User: The target is chorismate mutase from a Candidatus Aminicenantes bacterium.
Target sequence: MKEKIFLRGIRGAIQLRKNTREEILNKTMELLKKMMEENNVKEDEIVSVFFTVTKDLNREFPAYALREMGLKNVPALCAKEIDVPKSMGKVIRILMHVYTNLSQKEIKHQYLGRTKFLRPDLSGVKNGNSNET
Starting minibinder: QSYDDMSEEQKQFVLMDFQDEYIAEVKAANGGSDELPPLSRAQIAALIRAFLVRKGRPADADAVIKDFNEQYLQ

The predicted pose of the binder on its target:
């Protein structure tokens, strides 16, 4: 009998005030930690982590936060976010792919601080608005 | 200096300051939780107007609301 293990994506976002190496690393670590804690993710369950930064963040690779947390075997990629005019600046976004027994509705996406306004009617725990695309 | 005359970075700080004050109010009202209630665009606009009145900038409201909607409410 097969165990019920799924490949799931976990989304996260955090906004910085300043484009500095220190703030990029610290805020990325804060976001990663919250994403893992709220979804009970262990390092060995992480398949990949994709980071995007808005164009106004360029003082460090956010993926180096994984190294700072001791997560040295996690594959990762950093990219620039699409530069849509008037979009929110100074944002780090994370897409983390994990093996988990959580259903898609049970995944708790992590929009921290000011990025909560990116999803004003939605959270990872709410069912109605979180199911819209 | 009116909001429309600010640099893009200064405008960004105005939007951030609104959000930070509102999040702090939510935390104070909810025993430390910063989970935001569901808000309509009209409710957010009203919150922004009230914030700008407190900052002595009521004339900036339409421009700030427009930028907020474009940047945060997509």
């Amino acid at each position: 009998m097969k165990e019920k293990i799924f490949l799931r994506g976990i989304r996260g976002a955090i906004q910085l005030r300043k484009n500095t190496r220190e703030e990029i690393l610290n805020k990325t670590m804060e976001l990663l930690k919250k994403m893992m804690e709220e979804n009970n993710v262990k390092e060995d369950e992480i398949v990949s982590v994709f980071f995007t930064v808005t164009k106004d963040l360029n003082r460090e690779f956010p993926a180096y936060a994984l190294r700072e947390m001791g997560l040295k075997n996690v594959p990762a990629l950093c990219a620039k976010e699409i530069d849509v005019p008037k979009s929110m600046g100074k944002v780090i976004r994370i897409l983390m792919h994990v093996y988990t027994n959580l259903s898609q509705k049970e995944i708790k996406h992590q929009y921290l601080g000011r990025t909560k306004f990116l999803r004003p009617d939605l959270s990872g725990v709410k069912n109605g608005n979180s199911n819209e695309t | 200096q009116s909001y429309d005359d600010m640099s893009e970075e200064q405008k960004q700080f105005v939007l951030m300051d609104f959000q930070d004050e509102y999040i702090a109010e939510v935390k104070a009202a909810n025993g430390g939780s910063d989970e935001l209630p569901p808000l309509s665009r009209a409710q957010i606009a009203a919150l922004i107007r009230a914030f700008l009145v407190r900052k002595g900038r009521p004339a900036d409201a339409d421009a700030v609301i427009k930028d907020f909607n474009e940047q945060y409410l997509q």

Reply: All structures and binding effects here are inferred by computation, not observed.

User: Binder Leu36, in a loop, rests against target Lys116 and Phe117. Does Leu36→Glu improve affinity?

Reply: No, predicted affinity drops, and no reliable pose emerges. A carboxylate is probably a poor substitute for leucine against an aromatic ring, even with a lysine nearby.

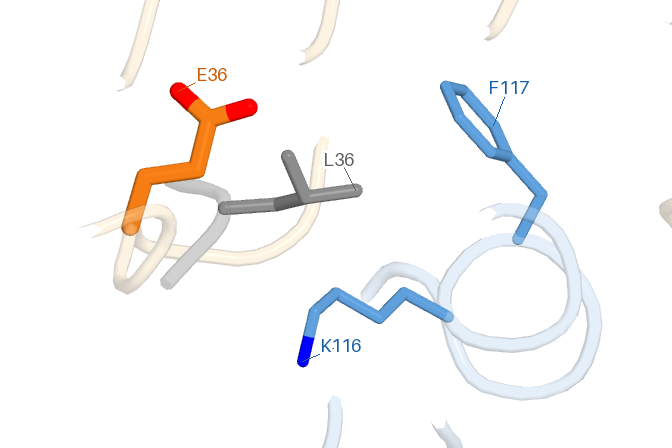
Leu36→Glu overlaid on the earlier pose by target Lys116 and Phe117, with the old side chain gray, the new one orange and the target blue. Throughout, dashed lines are the polar contacts of just the one model drawn; the text goes by what most predictions agree on, which may be fewer bonds.

User: Does binding survive Leu36→Lys, at that same spot?

Reply: No, it is predicted to weaken sharply, with no trustworthy pose. Both charges fail, suggesting a need for nonpolar contact, and lysine may also repel target Lys116.

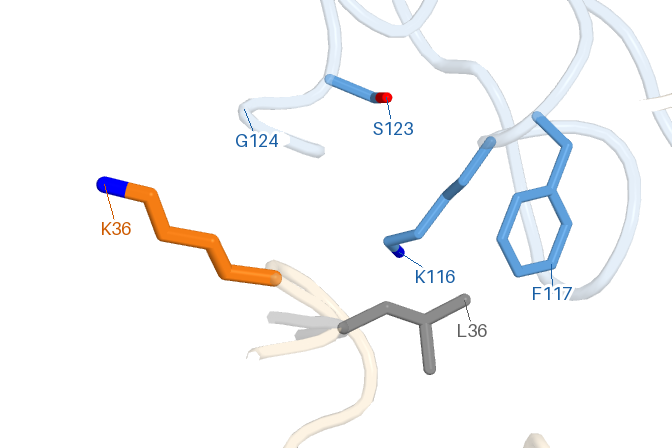
Leu36→Lys with target Lys116 and Phe117.

User: In binder helix 1, Gln19 touches target Arg114 and Phe117, while Asp20 forms salt bridges with target Arg17 and Arg114. Is Gln19→Tyr/Asp20→Tyr bad news?

Reply: Yes, modelled binding suffers badly, and the pose is uncertain. Removing the acid between the arginines is a plausible cause, though either bulky ring could also crowd the site.

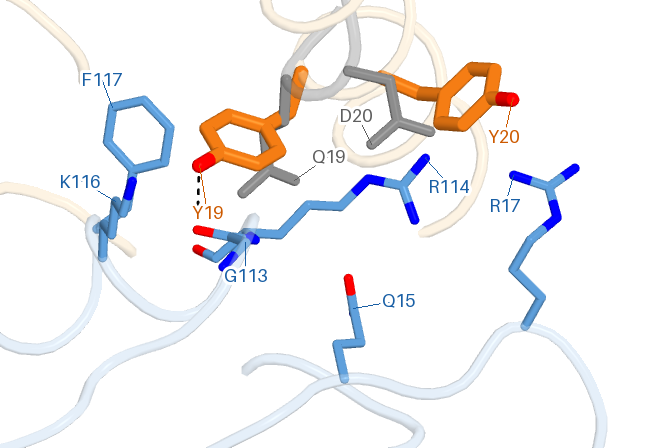
Gln19→Tyr/Asp20→Tyr with target Arg17, Arg114 and Phe117.

User: Binder Phe13 lies against target Arg17. Say what Phe13→Arg/Gln19→Tyr/Asp20→Glu does to the interaction.

Reply: It loosens the predicted interaction greatly, leaving no dependable pose. Keeping an acid at 20 is not enough here. The new arginine may repel target Arg17, but the replacements cannot be judged separately.

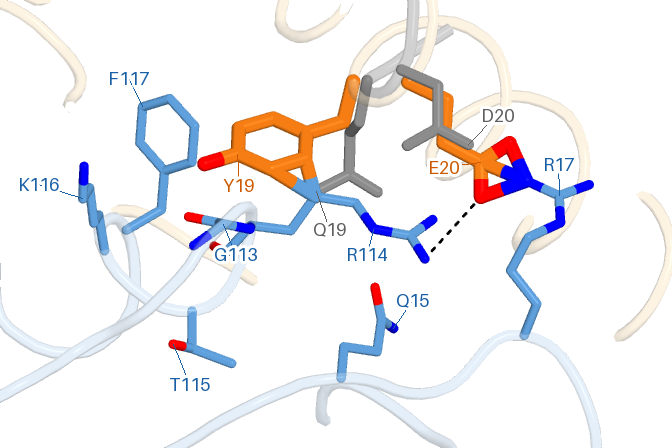
Gln19→Tyr/Asp20→Glu with target Arg17, Arg114 and Phe117.

User: Binder Asn69, in helix 3, has no steady contact with the target. Is Asn69→Ile worse than the running best?

Reply: No, it is predicted to bind better and becomes the running best. Ile69 makes no steady contact either, so the interface doesn't explain the gain. It may stabilize the binder's own helix.

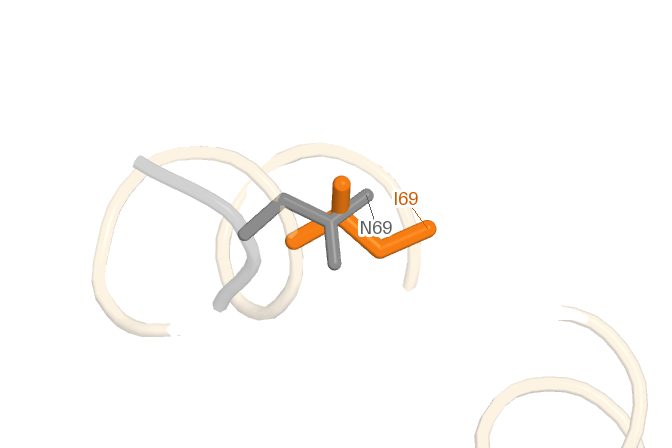
Asn69→Ile, with no target residue close enough to draw.

User: Binder Asp17, in helix 1, forms a salt bridge with target Arg17. Does Asp17→Asn make a weaker binder?

Reply: Yes, a much weaker one in the prediction, without a credible pose. Asparagine is nearly the same size but neutral, which points to the charge as what matters.

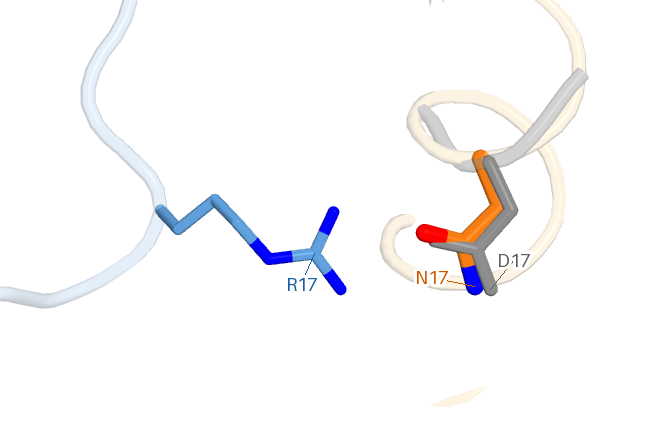
Asp17→Asn overlaid on the earlier pose by target Arg17.

User: Binder Tyr72, in helix 3, sits against target Met88 and Phe117. Does changing it along with the arginine-binding aspartates, as Asp17→Gly/Asp20→Ser/Tyr72→Trp, improve affinity?

Reply: No, computed affinity drops steeply, and no pose is convincing. Losing the acids could account for that, so little can be concluded about tryptophan.

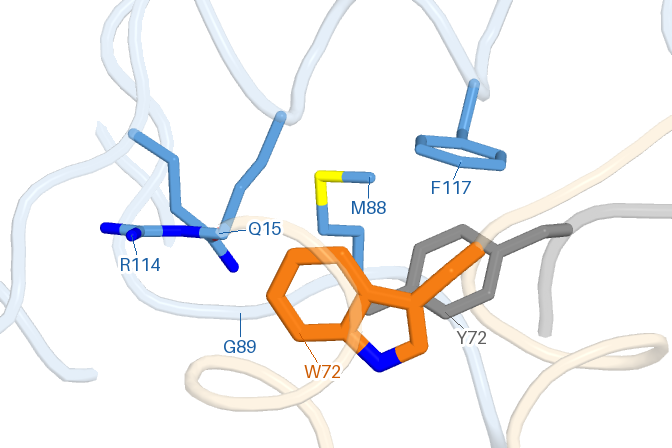
Tyr72→Trp overlaid on the earlier pose by target Gln15, Met88 and Phe117.

User: Does binding survive Asp17→Tyr/Gln19→Ala/Tyr72→His, which alters the partner of target Arg17 and neighbours of target Phe117?

Reply: No, it is expected to weaken greatly, and the placement is unreliable. The charge at binder position 17 is gone again, and the smaller residues at 19 and 72 may also cover Phe117 less well.

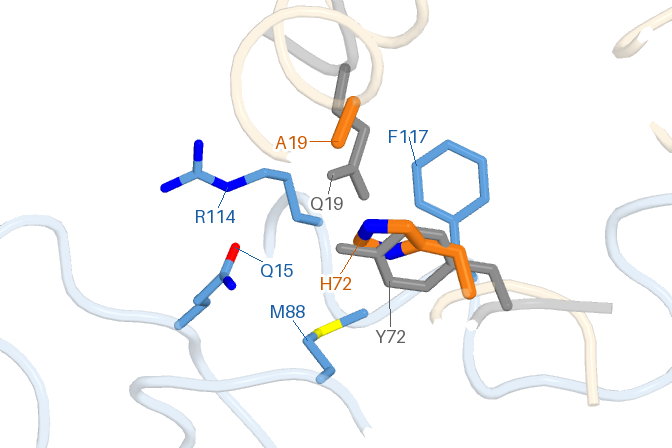
Gln19→Ala/Tyr72→His with target Met88, Arg114 and Phe117.

User: Binder Glu70, in helix 3, makes a salt bridge with target Lys86. Is Glu70→Arg bad news?

Reply: Yes, predicted binding suffers. Arg70 only grazes Lys86. Binder Glu8 picks up a salt bridge to that lysine, but binder Lys11 also comes close to it. The reversal probably leaves the patch too positive.

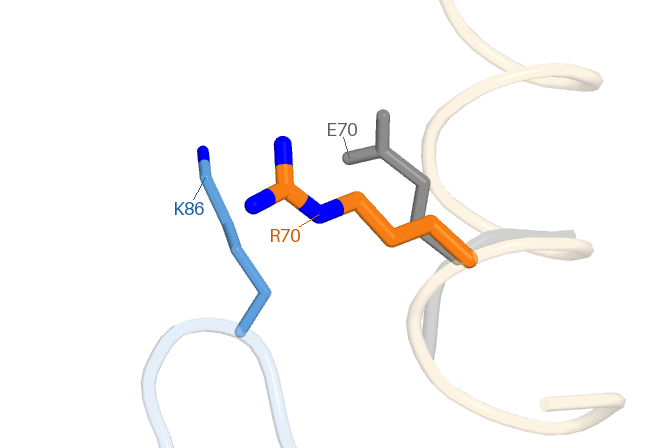
Glu70→Arg with target Lys86.

User: Binder Gln12, in helix 1, hydrogen-bonds to target Lys90. What does Gln12→Asn do?

Reply: It loosens the modelled interaction. Asn12 holds no steady contact, probably because the same amide on a shorter side chain cannot reach.

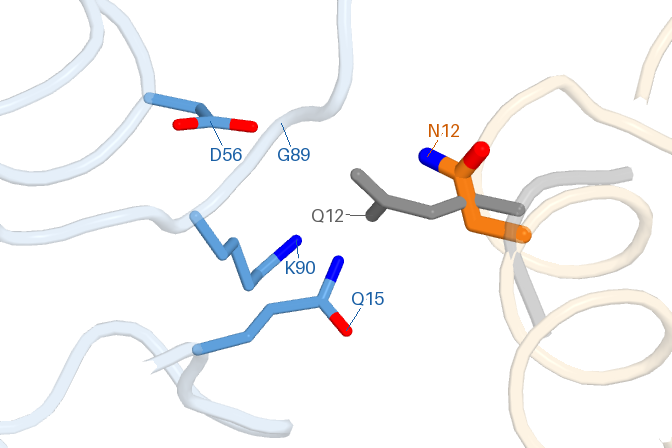
Gln12→Asn with target Gln15 and Lys90.

User: Binder Ile23, in helix 1, contacts target Gly113, Arg114 and Phe117. In the loop with Leu36, binder Asp34 forms a salt bridge with target Lys116. Is Ile23→Val/Asp34→His/Leu36→Phe worse than the running best?

Reply: Yes, it is predicted to be far worse. Val23 reaches only Gly113, His34 touches Lys116 without the salt bridge, and Phe36 keeps leucine's partners. Lost packing and charge pairing are likely causes, though neither is isolated.

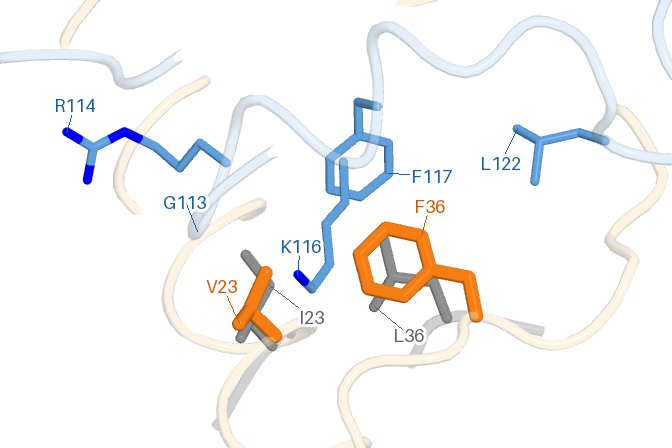
Ile23→Val/Leu36→Phe with target Gly113, Arg114, Lys116 and Phe117.

User: Binder Met16, in helix 1, nestles against target Gln15, Arg17 and Arg114. Does Met16→Phe/Glu70→Arg, which also changes the partner of target Lys86, weaken binding?

Reply: Yes, predicted binding is far weaker, with no reliable pose. Glu70→Arg alone cost less, so Phe16 seems to add harm, perhaps because a rigid ring fits poorly where methionine can bend.

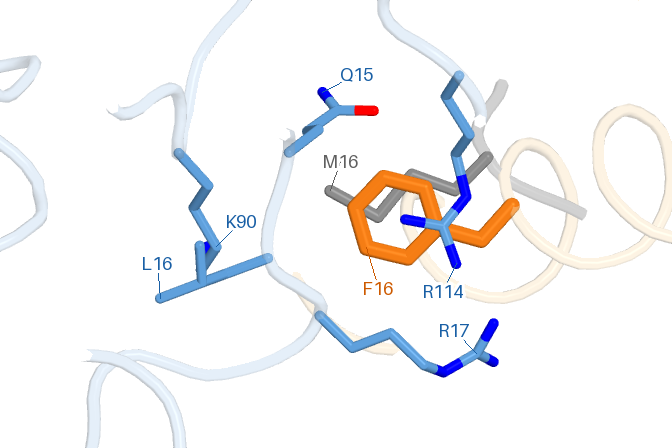
Met16→Phe with target Gln15, Arg17 and Arg114.

User: Binder Phe68, in helix 3, touches target Phe117, as Leu36 does. Does Leu36→Val/Phe68→Tyr improve affinity?

Reply: No, computed affinity falls a long way. Val36 keeps Phe117 but loses target Lys116, and Tyr68 scarcely meets Phe117. Binder Tyr72 also leaves that ring, and binder Gln12 loses its hydrogen bond to target Lys90. The cluster around Phe117 appears sensitive to shape.

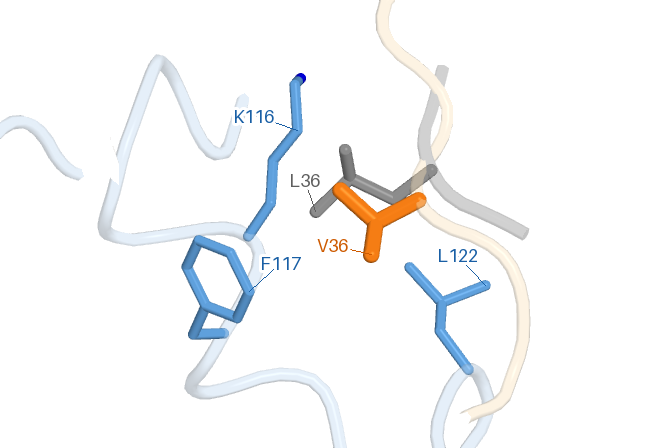
Leu36→Val with target Lys116 and Phe117.

User: Does binding survive Phe13→Asp/Gln19→Met? Binder Phe13 lies on target Arg17, and binder Gln19 on target Arg114 and Phe117.

Reply: Yes, and it is predicted to improve, making this the running best, with Ile69 retained. Asp13 forms a salt bridge with Arg17, while Met19 keeps glutamine's partners with a more nonpolar side chain. Either could supply the gain.

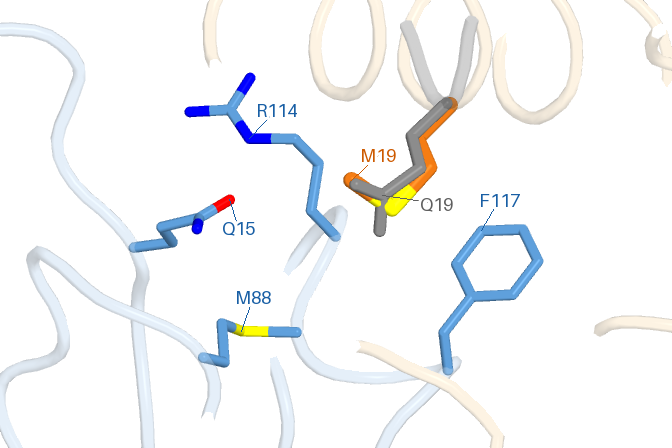
Gln19→Met with target Met88, Arg114 and Phe117.

User: Is Met16→Trp/Asp34→Glu bad news? The binder's methionine touches target Gln15, Arg17 and Arg114, and its aspartate pairs with target Lys116.

Reply: Yes, modelled binding suffers heavily. Trp16 contacts target Met88 and Arg114, and Glu34 touches Lys116 without a salt bridge. Binder Met19 gains Met88, but salt bridges vanish from binder Glu9 to target Lys90 and from binder Asp13 and Asp17 to target Arg17. The large ring may displace helix 1, though Glu34 could share the blame.

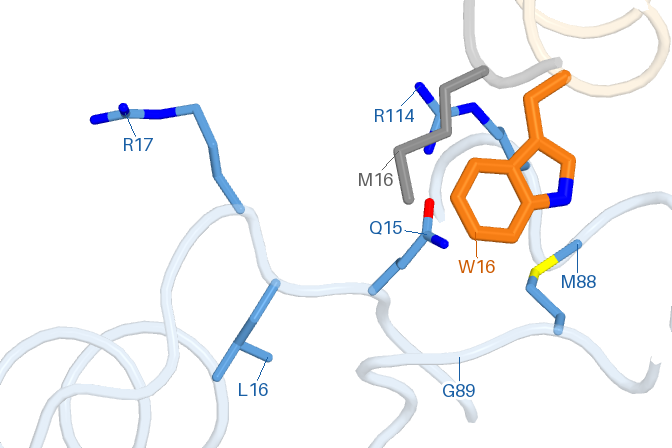
Met16→Trp with target Gln15, Arg17, Met88 and Arg114.

User: Binder Asp13 pairs with target Arg17. In binder loop regions, Glu35 has no steady contact and Leu73 just brushes target Phe117. What does Asp13→Gly/Glu35→Ile/Leu73→Arg do?

Reply: It tightens the predicted interaction, and this step gives the new running best. Gly13, Ile35 and Arg73 only skim target Arg17, Ser123 and Val84, respectively. The pose shifts, and binder Gln71 settles against target Met88. The new side chains' contacts don't explain the gain, which may come from that repositioning.

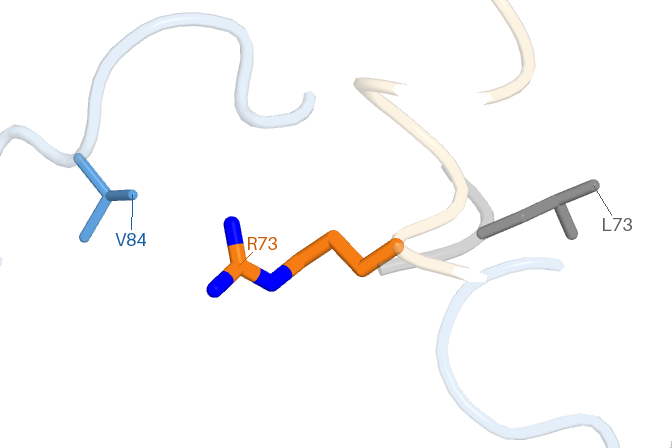
Leu73→Arg by target Val84, with the old binder overlaid on the new pose.

User: With binder Gly13 and Arg73 lightly touching target Arg17 and Val84, is Gly13→Asp/Arg73→Leu worse than the running best?

Reply: Yes, it is predicted to be worse and is not kept. Asp13 regains its salt bridge to Arg17 and adds a backbone hydrogen bond, while Leu73 grazes target Val125. The pose shifts again. Binder Tyr72 gains a hydrogen bond to target Gln15 but leaves target Phe117, binder Gln71 leaves target Met88, and binder Glu9 loses target Lys90. Gly13, Arg73 or both thus seem to help, perhaps by favoring a better overall fit.

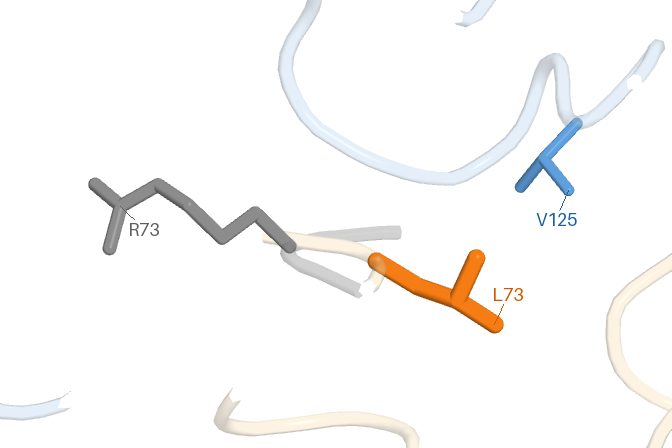
Arg73→Leu by target Val125, with the old binder overlaid on the new pose.

User: Which design is best overall?

Reply: The one carrying Phe13→Gly/Gln19→Met/Glu35→Ile/Asn69→Ile/Leu73→Arg. It is predicted to bind far better than the start, with a confidently modelled interface.
Final sequence: QSYDDMSEEQKQGVLMDFMDEYIAEVKAANGGSDILPPLSRAQIAALIRAFLVRKGRPADADAVIKDFIEQYRQ

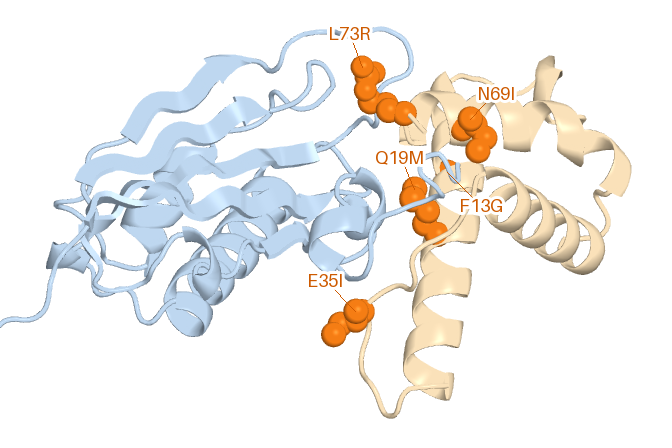
The final complex, with the target pale blue, the binder pale orange and side chains that differ from the start as orange spheres.

User: What does this target want from a binder?

Reply: The predictions favor acids facing its basic residues: binder Asp17 at target Arg17, Asp20 at Arg17 and Arg114, Asp34 at Lys116, Glu70 at Lys86 and Glu9 at Lys90. Single replacements support Asp17 and Glu70 most directly, along with the reach of binder Gln12 toward Lys90.

They also favor close, largely nonpolar packing around target Phe117, from binder Met19, Tyr22, Ile23, Leu36, Phe68 and Tyr72. Flexible binder Met16 fits beside the target's arginines, and binder Gln71 rests on target Met88.

Avoid a charge at binder position 36, neutralizing 17, reversing the charge at 70 or shortening 12. Aromatic rings at 16, tyrosine at 19 and valine at 23 or 36 also fared poorly, though only in combinations. Positions with little target contact, such as 69, are worth exploring, and an extra salt bridge, as at 13, need not improve predicted binding when other contacts slip.